Scientist: The target is nucleoside-diphosphate kinase from Mesorhizobium: MNTVPRLTTKDYAILETMLDRCCGRGDPMEPLLRRKLGAALVRFREDIEADVVTLNSRVVFRVDDGAPLTRILVQGEIRALVGMTIPIGVPRGLSMLGHRAGDTVAVAKQDGSAEHLFIEAIAFQPEAAQRRVAHSHVAGRTGAPFLRLVSSSNIPVRPASIPPPAIARNGPDDDPGPSAA

The starting nanobody, numbered sequentially along its chain, is: QVQLQESGGGLVQAGGSLRLSCAASGGTFNIQAMAWFRQAPGKAREFAAGIFAVDGFTDYEDSVKGRFTISRDNAKNTMYLQMNSLKPEDTAVYYCAALALLPGDEDGGGTSLAYWGKGTQVTVSS

In silico complex, binder last:
Amino acid sequence: MNTVPRLTTKDYAILETMLDRCCGRGDPMEPLLRRKLGAALVRFREDIEADVVTLNSRVVFRVDDGAPLTRILVQGEIRALVGMTIPIGVPRGLSMLGHRAGDTVAVAKQDGSAEHLFIEAIAFQPEAAQRRVAHSHVAGRTGAPFLRLVSSSNIPVRPASIPPPAIARNGPDDDPGPSAA
Amino acid sequence: QVQLQESGGGLVQAGGSLRLSCAASGGTFNIQAMAWFRQAPGKAREFAAGIFAVDGFTDYEDSVKGRFTISRDNAKNTMYLQMNSLKPEDTAVYYCAALALLPGDEDGGGTSLAYWGKGTQVTVSS
């Protein structure tokens, strides 16, 4: 609850852009964005801790001790899959961004009361998966065929790897898991 | 672009079964999750069942739990929905959806986009 959010340089820049777009409009997200950006410690993507909620992470969380929910944090709302995603442009999504498994964050509801989101686990973090791919090329293991990160400009988005810590599952080998075409 | 093609819809008696398929093709991005949504006449499109990449975790809307089973075949990039004990209330157009992570710039991260199939009609007669 009193933890300091940690944002990747990319996520920080995205939130700055969102803040710029809502300034001067009375947008209720404006004070939340200002608070998040003002409090955050900025990390390079290579250095972000694997248990931090980042954009495109899949997060398991509970609302007020309710049943666990699992959602992928996404940027935009219009094309999001309701029930599987949560936009960072809404209070729940923004509030969890940058916090860690084990943290609880308070979120103001429309009626003025608060709900509490307990971040139970990070089921997938792209940055950690990217490090496993990079480690796999050193160690010679390969990743899951259904979910593979595809490089646009760097090695970590190339297809291949799954470990329990960021260093375990690795580049090319015969141990596939989920991936997409 | 991811392209999604549903098949397997049709007319079935209450208590019957159908199996829907959704084949995914195209693109250079990774699919993070796939899901079935349904839209009954005069109602909003709503989540029915989903399956996440990586760990294969599945989730179901309460009204279909125990009757519907979502699964996937990674080698074929195909998702399935086995629908048992069908009820007239299950009558809807069923849409396949996929959430894909597109490659980002040099910093990585990418952008997640949702893709939709055209839908397949399921009609359950009483």

Every structure and binding outcome we discuss is computed, not measured.

What does Gly56Asp in the binder's CDR2 do?

Colleague: It is predicted to stabilize the complex, so this mutant becomes the parent, the design that further swaps are made on and compared with. Neither glycine nor aspartate keeps a consistent contact with the target. The binder settles a little differently, but the contacts don't explain the gain.

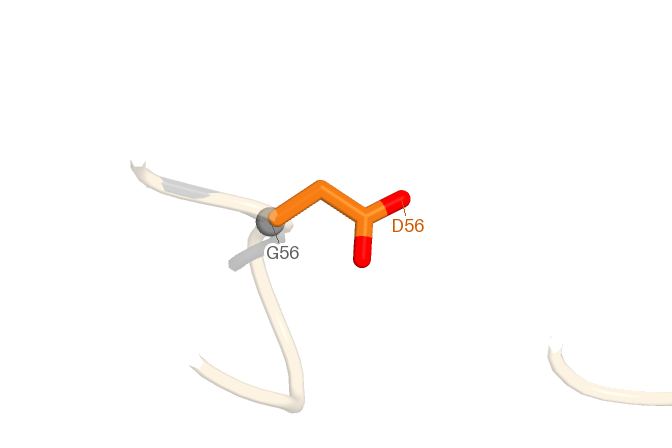
Gly56Asp, with the old binder laid onto the new pose, the old side chain gray and the new one orange; target residues, blue in close-ups, are too distant to draw here. Throughout, dashed lines are the polar contacts of just the one model drawn; the text counts only contacts that most of the models share.

Scientist: What about Gly109Thr in CDR3?

Colleague: Computed binding is essentially unchanged, and the parent stays. Glycine grazes target Arg45, whereas threonine grazes target Lys10. Binder Asp107 comes to lie against target Arg45 and gains a backbone hydrogen bond to it, with no net benefit.

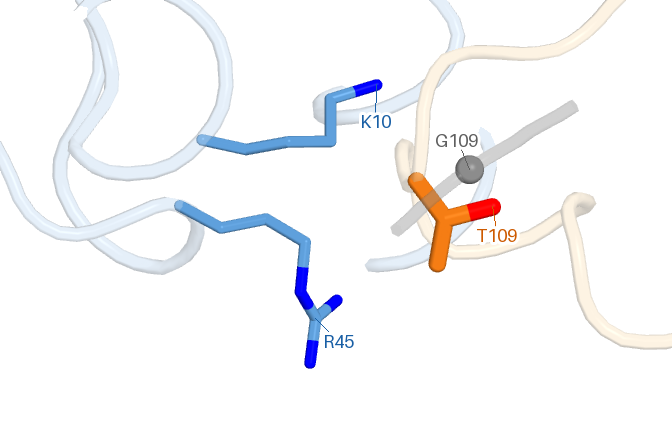
Gly109Thr with target Lys10 and Arg45.

Scientist: And reversing a charge in CDR2, with Asp55Arg?

Colleague: The modelled interface deteriorates sharply. Binder Asp55 forms a salt bridge with target Arg58, while the new arginine finds no lasting partner. The likely cost is trading an attraction between opposite charges for a positive group that the target's arginine would repel.

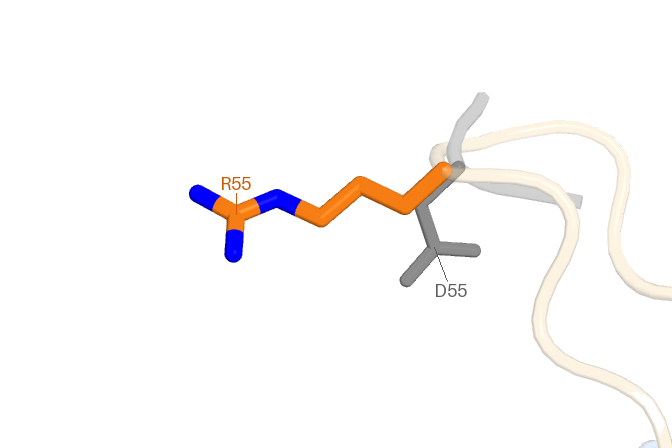
Asp55Arg, with the old binder laid onto the new pose and no target residue near enough to draw.

Scientist: How does Ala35Arg in CDR1 fare?

Colleague: This mutant is predicted to bind far worse. The small alanine rests against target Met84, and with arginine the binder can no longer be placed reliably. A long, charged side chain probably cannot fit where a methyl group meets a nonpolar surface.

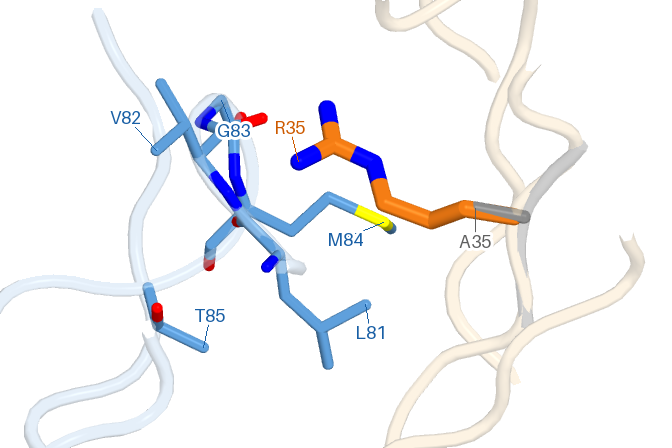
Ala35Arg laid onto the parent's pose, with target Leu81, Val82, Gly83, Met84 and Thr85.

Scientist: Suppose Gly50Met in CDR2 comes with Pro103Tyr and Gly109Glu in CDR3?

Colleague: Computed binding goes down steeply. Binder Met50 presses on target Met84, which glycine only skims, and binder Glu109 meets target Lys10. Position 103 stays unengaged. Meanwhile binder Phe52 loses target Thr70 and Met84, and binder Phe37 loses target Ala80. Methionine may crowd out existing packing, though no swap is isolated.

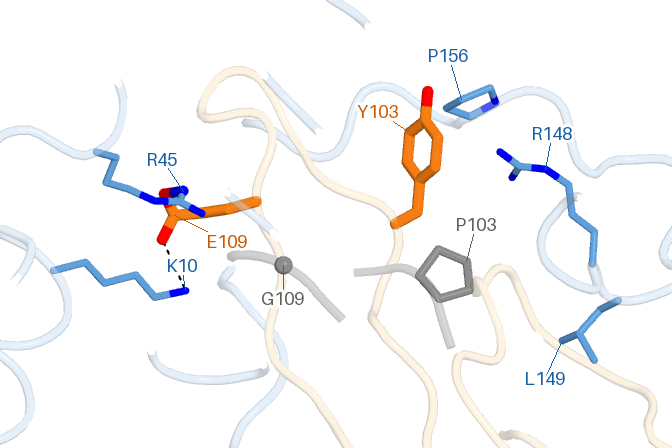
Pro103Tyr and Gly109Glu with target Lys10, Arg45, Arg148, Leu149 and Pro156.

Scientist: What happens with Gly27Met in CDR1?

Colleague: It is predicted to bind about as well as the parent and is not kept. Neither residue holds on to the target, so the added hydrophobic side chain seems to have nothing to contribute.

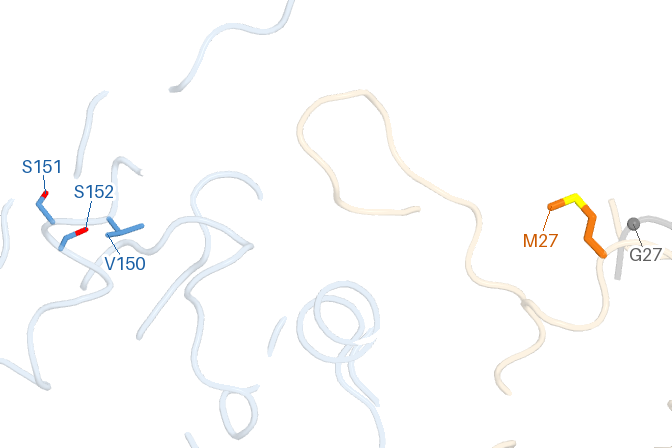
Gly27Met with target Val150, Ser151 and Ser152.

Scientist: And Leu99Gly in CDR3?

Colleague: That is predicted to destabilize the complex severely. Leucine nestles against target Ile72, Leu81 and Thr85, and the mutant has no dependable docking arrangement. Removing the side chain presumably leaves a hole over this largely hydrophobic patch, and glycine may loosen the loop too.

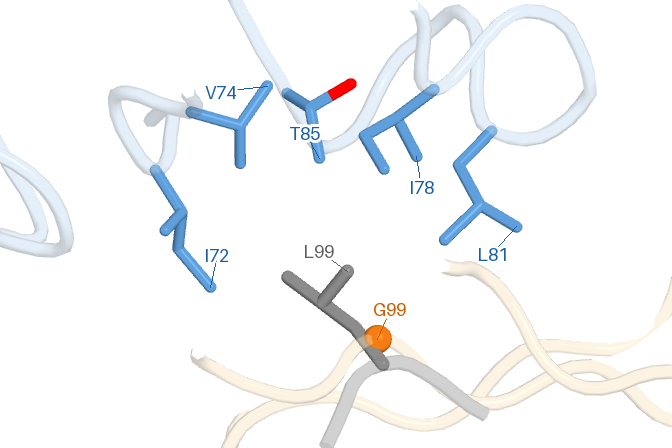
Leu99Gly laid onto the parent's pose, with target Ile72, Val74, Ile78, Leu81 and Thr85.

Scientist: What of Gly50Tyr in CDR2 with Leu101Thr and Gly108Trp in CDR3?

Colleague: The modelled interface deteriorates, and the binder docks in a different way. Binder Tyr50 meets target Met84. Binder Trp108 spreads over target Phe124, Pro126, Ala129 and Val133, with a backbone hydrogen bond to target Asn56. But threonine gives up the leucine's packing against target Asn56 and Pro126. New contacts need not mean a better fit, and the blame can't be divided among these swaps.

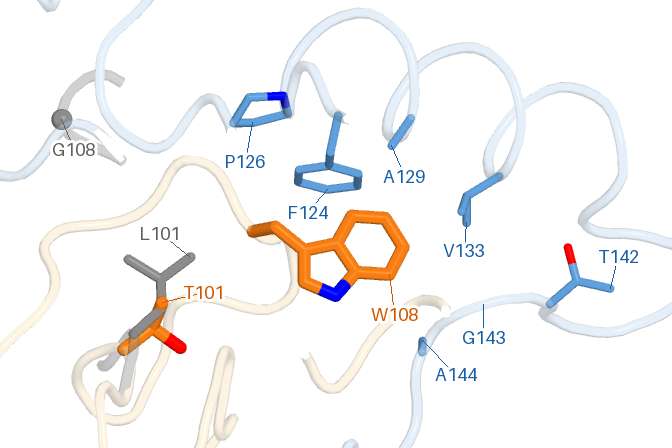
Gly108Trp and Leu101Thr, with the old binder laid onto the new pose, near target residues including Phe124, Pro126, Ala129 and Val133.

Scientist: How about Gln32Tyr in CDR1 plus Asp55Leu and Phe57Leu in CDR2?

Colleague: The mutant is predicted to bind much worse, and its placement is uncertain. In the parent, Gln32 hydrogen-bonds to the backbone of target Asn56 and leans on target Ile72, Asp55 pairs with target Arg58, and Phe57 covers target Thr70. Leucine cannot make that salt bridge, which echoes Asp55Arg, but the other swaps may also matter.

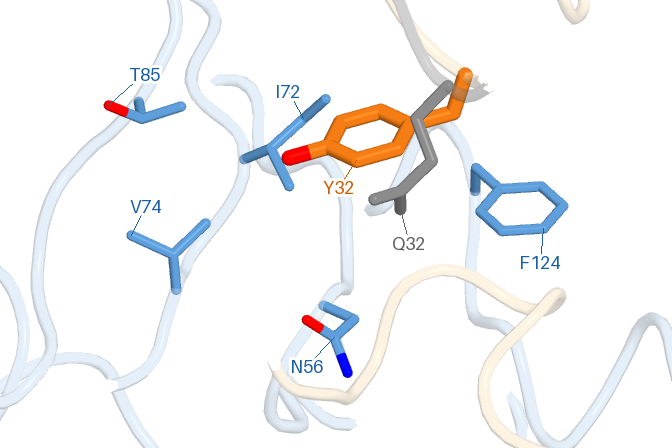
Gln32Tyr laid onto the parent's pose, with target Asn56, Ile72, Val74, Thr85 and Phe124.

Scientist: What does Phe52Pro do in CDR2?

Colleague: Computed binding goes far down. The phenylalanine ring spans target Arg58, Thr70, Ile72 and Met84. Proline retains only the arginine contact, and the binder adopts another orientation. Losing that broad aromatic surface is a plausible cause, and proline's constrained backbone could also distort the loop.

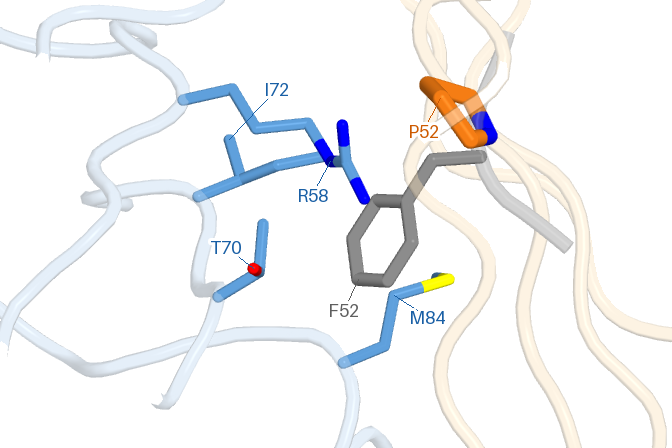
Phe52Pro with target Arg58, Thr70, Ile72 and Met84.

Scientist: And Phe29Tyr and Asn30Arg in CDR1, together with Val54Leu in CDR2?

Colleague: Together they are predicted to destabilize the complex. The ring at binder position 29 moves from target Ser151 to Val150, position 30 stays free, and leucine sits more fully on target Phe124 than valine does. Elsewhere, binder Leu99 gains target Val74 and binder Asp107 gains target Gln130. However, binder Phe37 and Trp116 leave target Ala80, and binder Leu101 leaves target Pro126. Those losses may outweigh the gains.

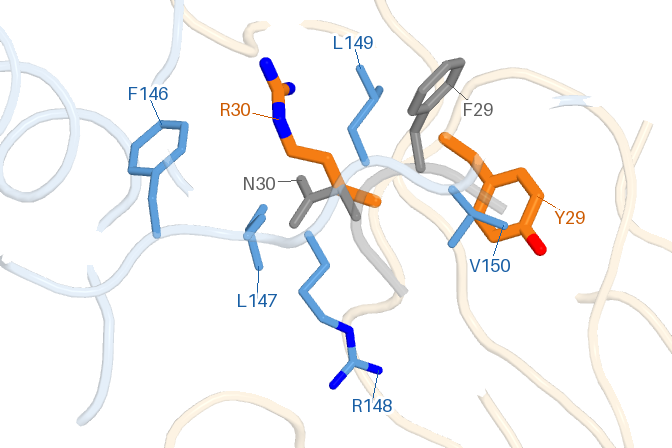
Phe29Tyr and Asn30Arg, with the old binder laid onto the new pose, beside target Phe146 through Val150.

Scientist: What about Val54Asn alone?

Colleague: The modelled interface improves, and this becomes the parent, with Asp56 retained. Valine only brushes target Phe124. Asparagine lies against that ring and hydrogen-bonds to target Arg58 and the backbone of target Ala123. Its amide can both donate and accept hydrogen bonds, which appears to suit this partly polar spot. Binder Gly108 also gains a backbone hydrogen bond to target Arg45.

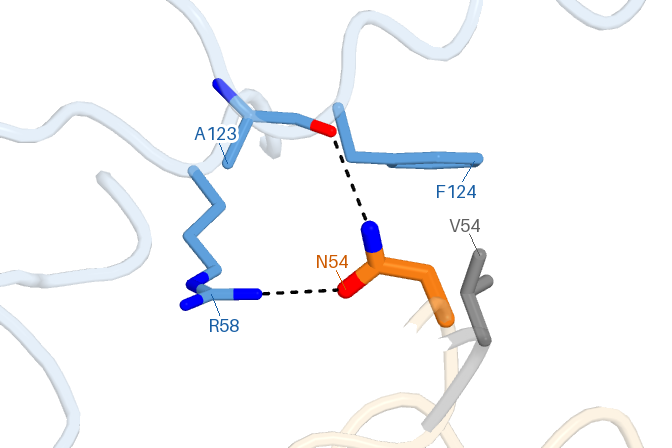
Val54Asn, with the old binder laid onto the new pose, beside target Arg58, Ala123 and Phe124.

Scientist: What follows from Thr28Phe, Asn54Thr and Gly110Arg, one in each CDR?

Colleague: Computed binding goes down heavily. Binder Thr54 keeps target Phe124 but lacks the asparagine's hydrogen bonds. Binder Gly110 bonds through its backbone to target Lys10 and Asn56, whereas arginine merely skims the latter. Binder Gln32 also loses its bond to the backbone of target Asn56, and position 28 remains unengaged. The lost hydrogen bonds probably matter, though no single swap can be blamed.

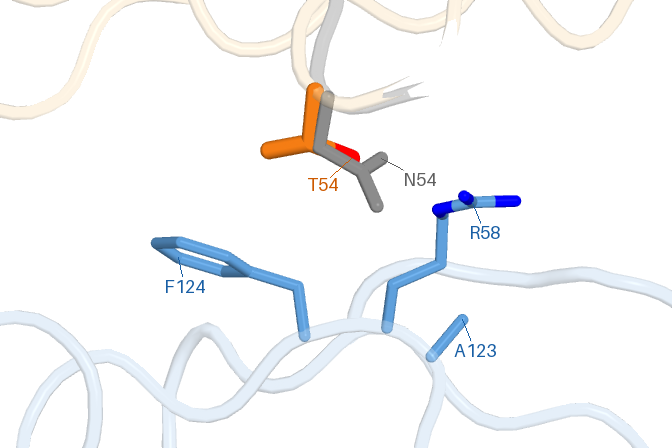
Asn54Thr with target Arg58, Ala123 and Phe124.

Scientist: How does Gly108Leu in CDR3 fare?

Colleague: It is predicted to bind worse. The glycine's backbone hydrogen bond to target Arg45 gives way to glancing contacts with target Arg45, Asn56 and Pro126, and binder Leu101 comes off target Asn56. In this parent, the bulkier residue seems to disturb the loop without finding a snug seat.

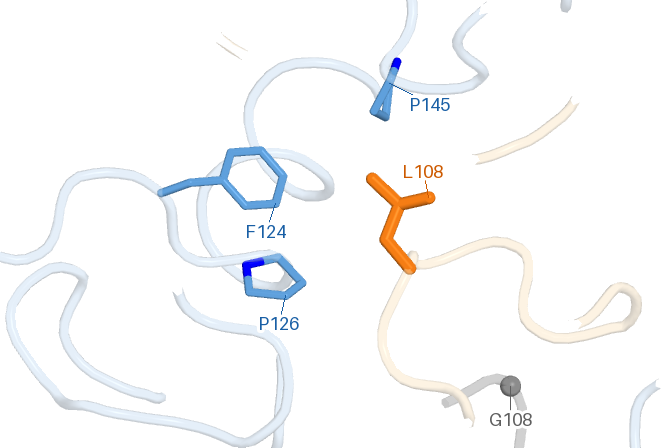
Gly108Leu, with the old binder laid onto the new pose, beside target Phe124, Pro126 and Pro145.

Scientist: And Leu113Glu, further along CDR3?

Colleague: Computed binding stays about level, so the parent stands. Leucine has no persistent contact, and glutamate only just reaches target Ile78. The position is probably peripheral enough to tolerate a charge.

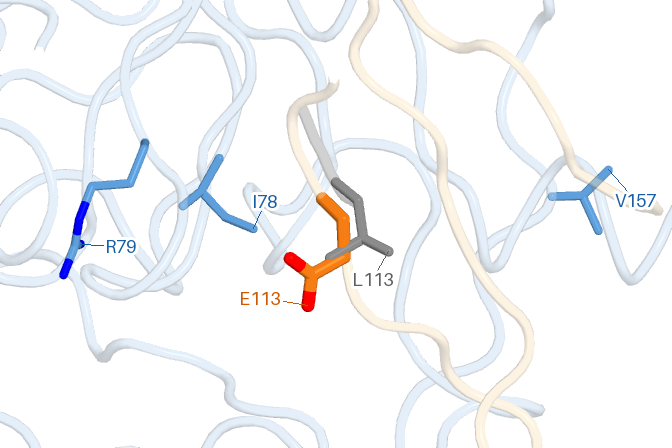
Leu113Glu with target Ile78, Arg79 and Val157.

Scientist: What about Asn30Arg in CDR1 with Gly108Leu and Ser112Leu in CDR3?

Colleague: This mutant is predicted to bind better, and all three swaps pass into the parent. Binder Leu108 now lies against target Pro126, Ala129 and Gln130, its backbone bonding to target Asn56 and Gln130 instead of Arg45. Binder Leu112 replaces serine's hydrogen bond to target Asn56 with packing, while binder Arg30 brushes target Phe146 and Leu147.

Nearby, binder Asp107 gains a salt bridge with target Arg45, and the backbones of binder Glu106 and Gly109 bond to target Gln130 and Asn56, respectively. Binder Gln32 and Leu101 lose their holds on target Asn56. Since Gly108Leu alone is unfavorable, one or both companion swaps seem needed, perhaps to let the loop reseat.

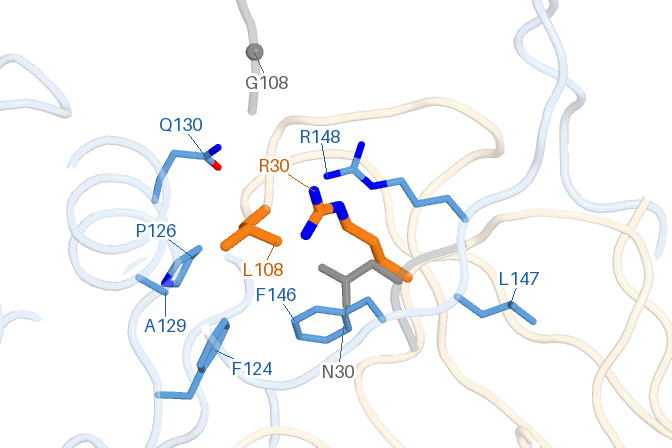
Gly108Leu and Asn30Arg, with the old binder laid onto the new pose, near target residues including Pro126, Ala129, Gln130, Phe146 and Leu147.

Scientist: What do Phe29Leu in CDR1, Phe57Leu in CDR2 and Gly109Ala in CDR3 do?

Colleague: They are predicted to destabilize the complex. Binder Leu57 gives up target Thr70 and only grazes target Ala123, while position 29 stays marginal. Binder Ala109 meets target Pro126, and its backbone bond switches from target Asn56 to Lys10. Binder Ala53 gains a backbone bond to target Arg58, and binder Asp59 a salt bridge with target Arg71. Yet binder Asn54 loses target Arg58, Ala123 and Phe124, which may be the greater cost, whichever swap causes it.

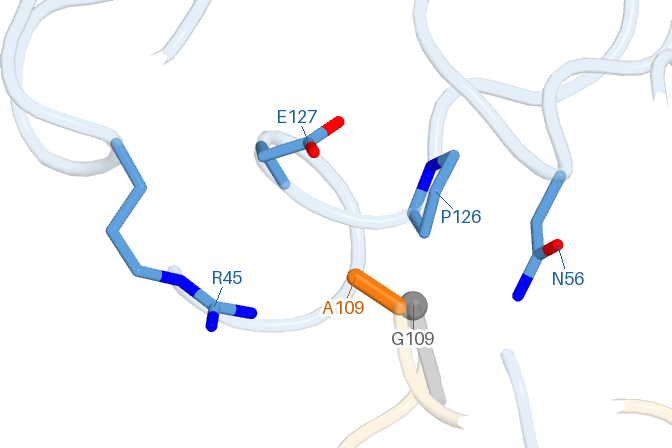
Gly109Ala with target Arg45, Asn56, Pro126 and Glu127.

Scientist: And Ala53Ser in CDR2?

Colleague: The modelled interface is neither clearly better nor worse, so alanine stays. Neither residue engages the target consistently, and the added hydroxyl apparently finds no partner there.

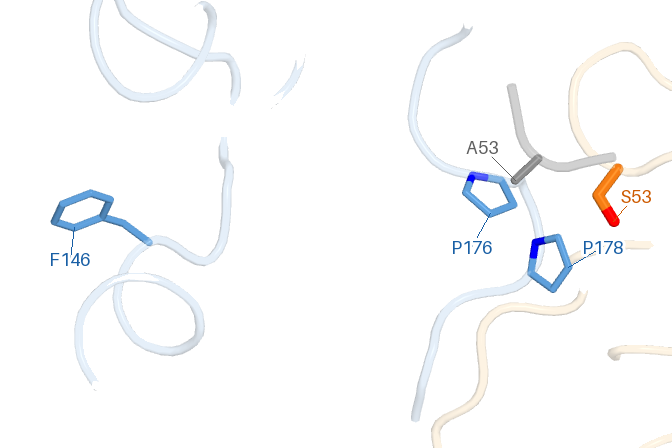
Ala53Ser with target Phe146, Pro176 and Pro178.

Scientist: Which design comes out best overall?

Colleague: The one carrying Asn30Arg, Val54Asn, Gly56Asp, Gly108Leu and Ser112Leu, which is predicted to bind far better than the starting nanobody and has a confidently modelled interface. Its sequence is: QVQLQESGGGLVQAGGSLRLSCAASGGTFRIQAMAWFRQAPGKAREFAAGIFANDDFTDYEDSVKGRFTISRDNAKNTMYLQMNSLKPEDTAVYYCAALALLPGDEDLGGTLLAYWGKGTQVTVSS

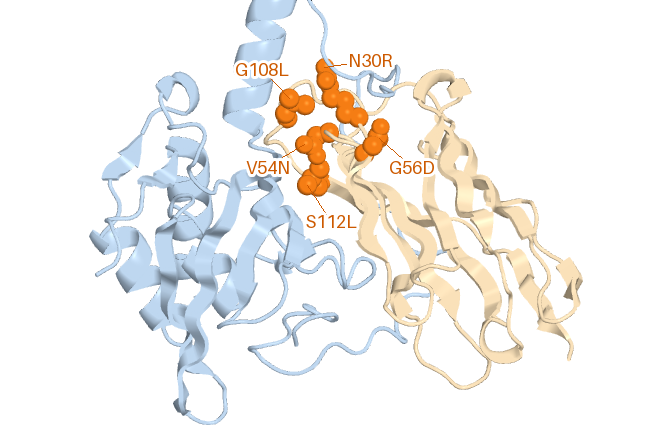
The whole final complex, with the target pale blue, the binder pale orange and the side chains that differ from the start as orange spheres.

Scientist: So what does this target want from a binder?

Colleague: The predictions favor close nonpolar packing around target Ile72, Leu81 and Met84. On the binder, that means an aromatic Phe52, an aliphatic Leu99 and a small Ala35, supported by framework Phe37, Phe47 and Trp116. Beside that patch, they favor polar partners for target Arg58: an acidic binder Asp55 for the salt bridge, and binder Asn54, which also reaches the backbone of target Ala123. Binder Asp56 is favored too, for no evident contact reason.

In CDR3, they favor Leu108 against the target helix around Pro126 to Gln130, though only as seen alongside binder Arg30 and Leu112. In that arrangement, binder Asp107 pairs with target Arg45, and the backbone of binder residues 108 to 110 hydrogen-bonds to target Asn56.

The predictions argue against a long, charged residue at binder position 35, a positive charge at 55, or stripping the large hydrophobic side chains from 52 and 99. Enlarging binder Gly50 or Gly110 and replacing binder Phe57 also look risky, though that evidence comes only from combined swaps. The swaps at binder positions 27, 53 and 113 are tolerated but bring no predicted gain.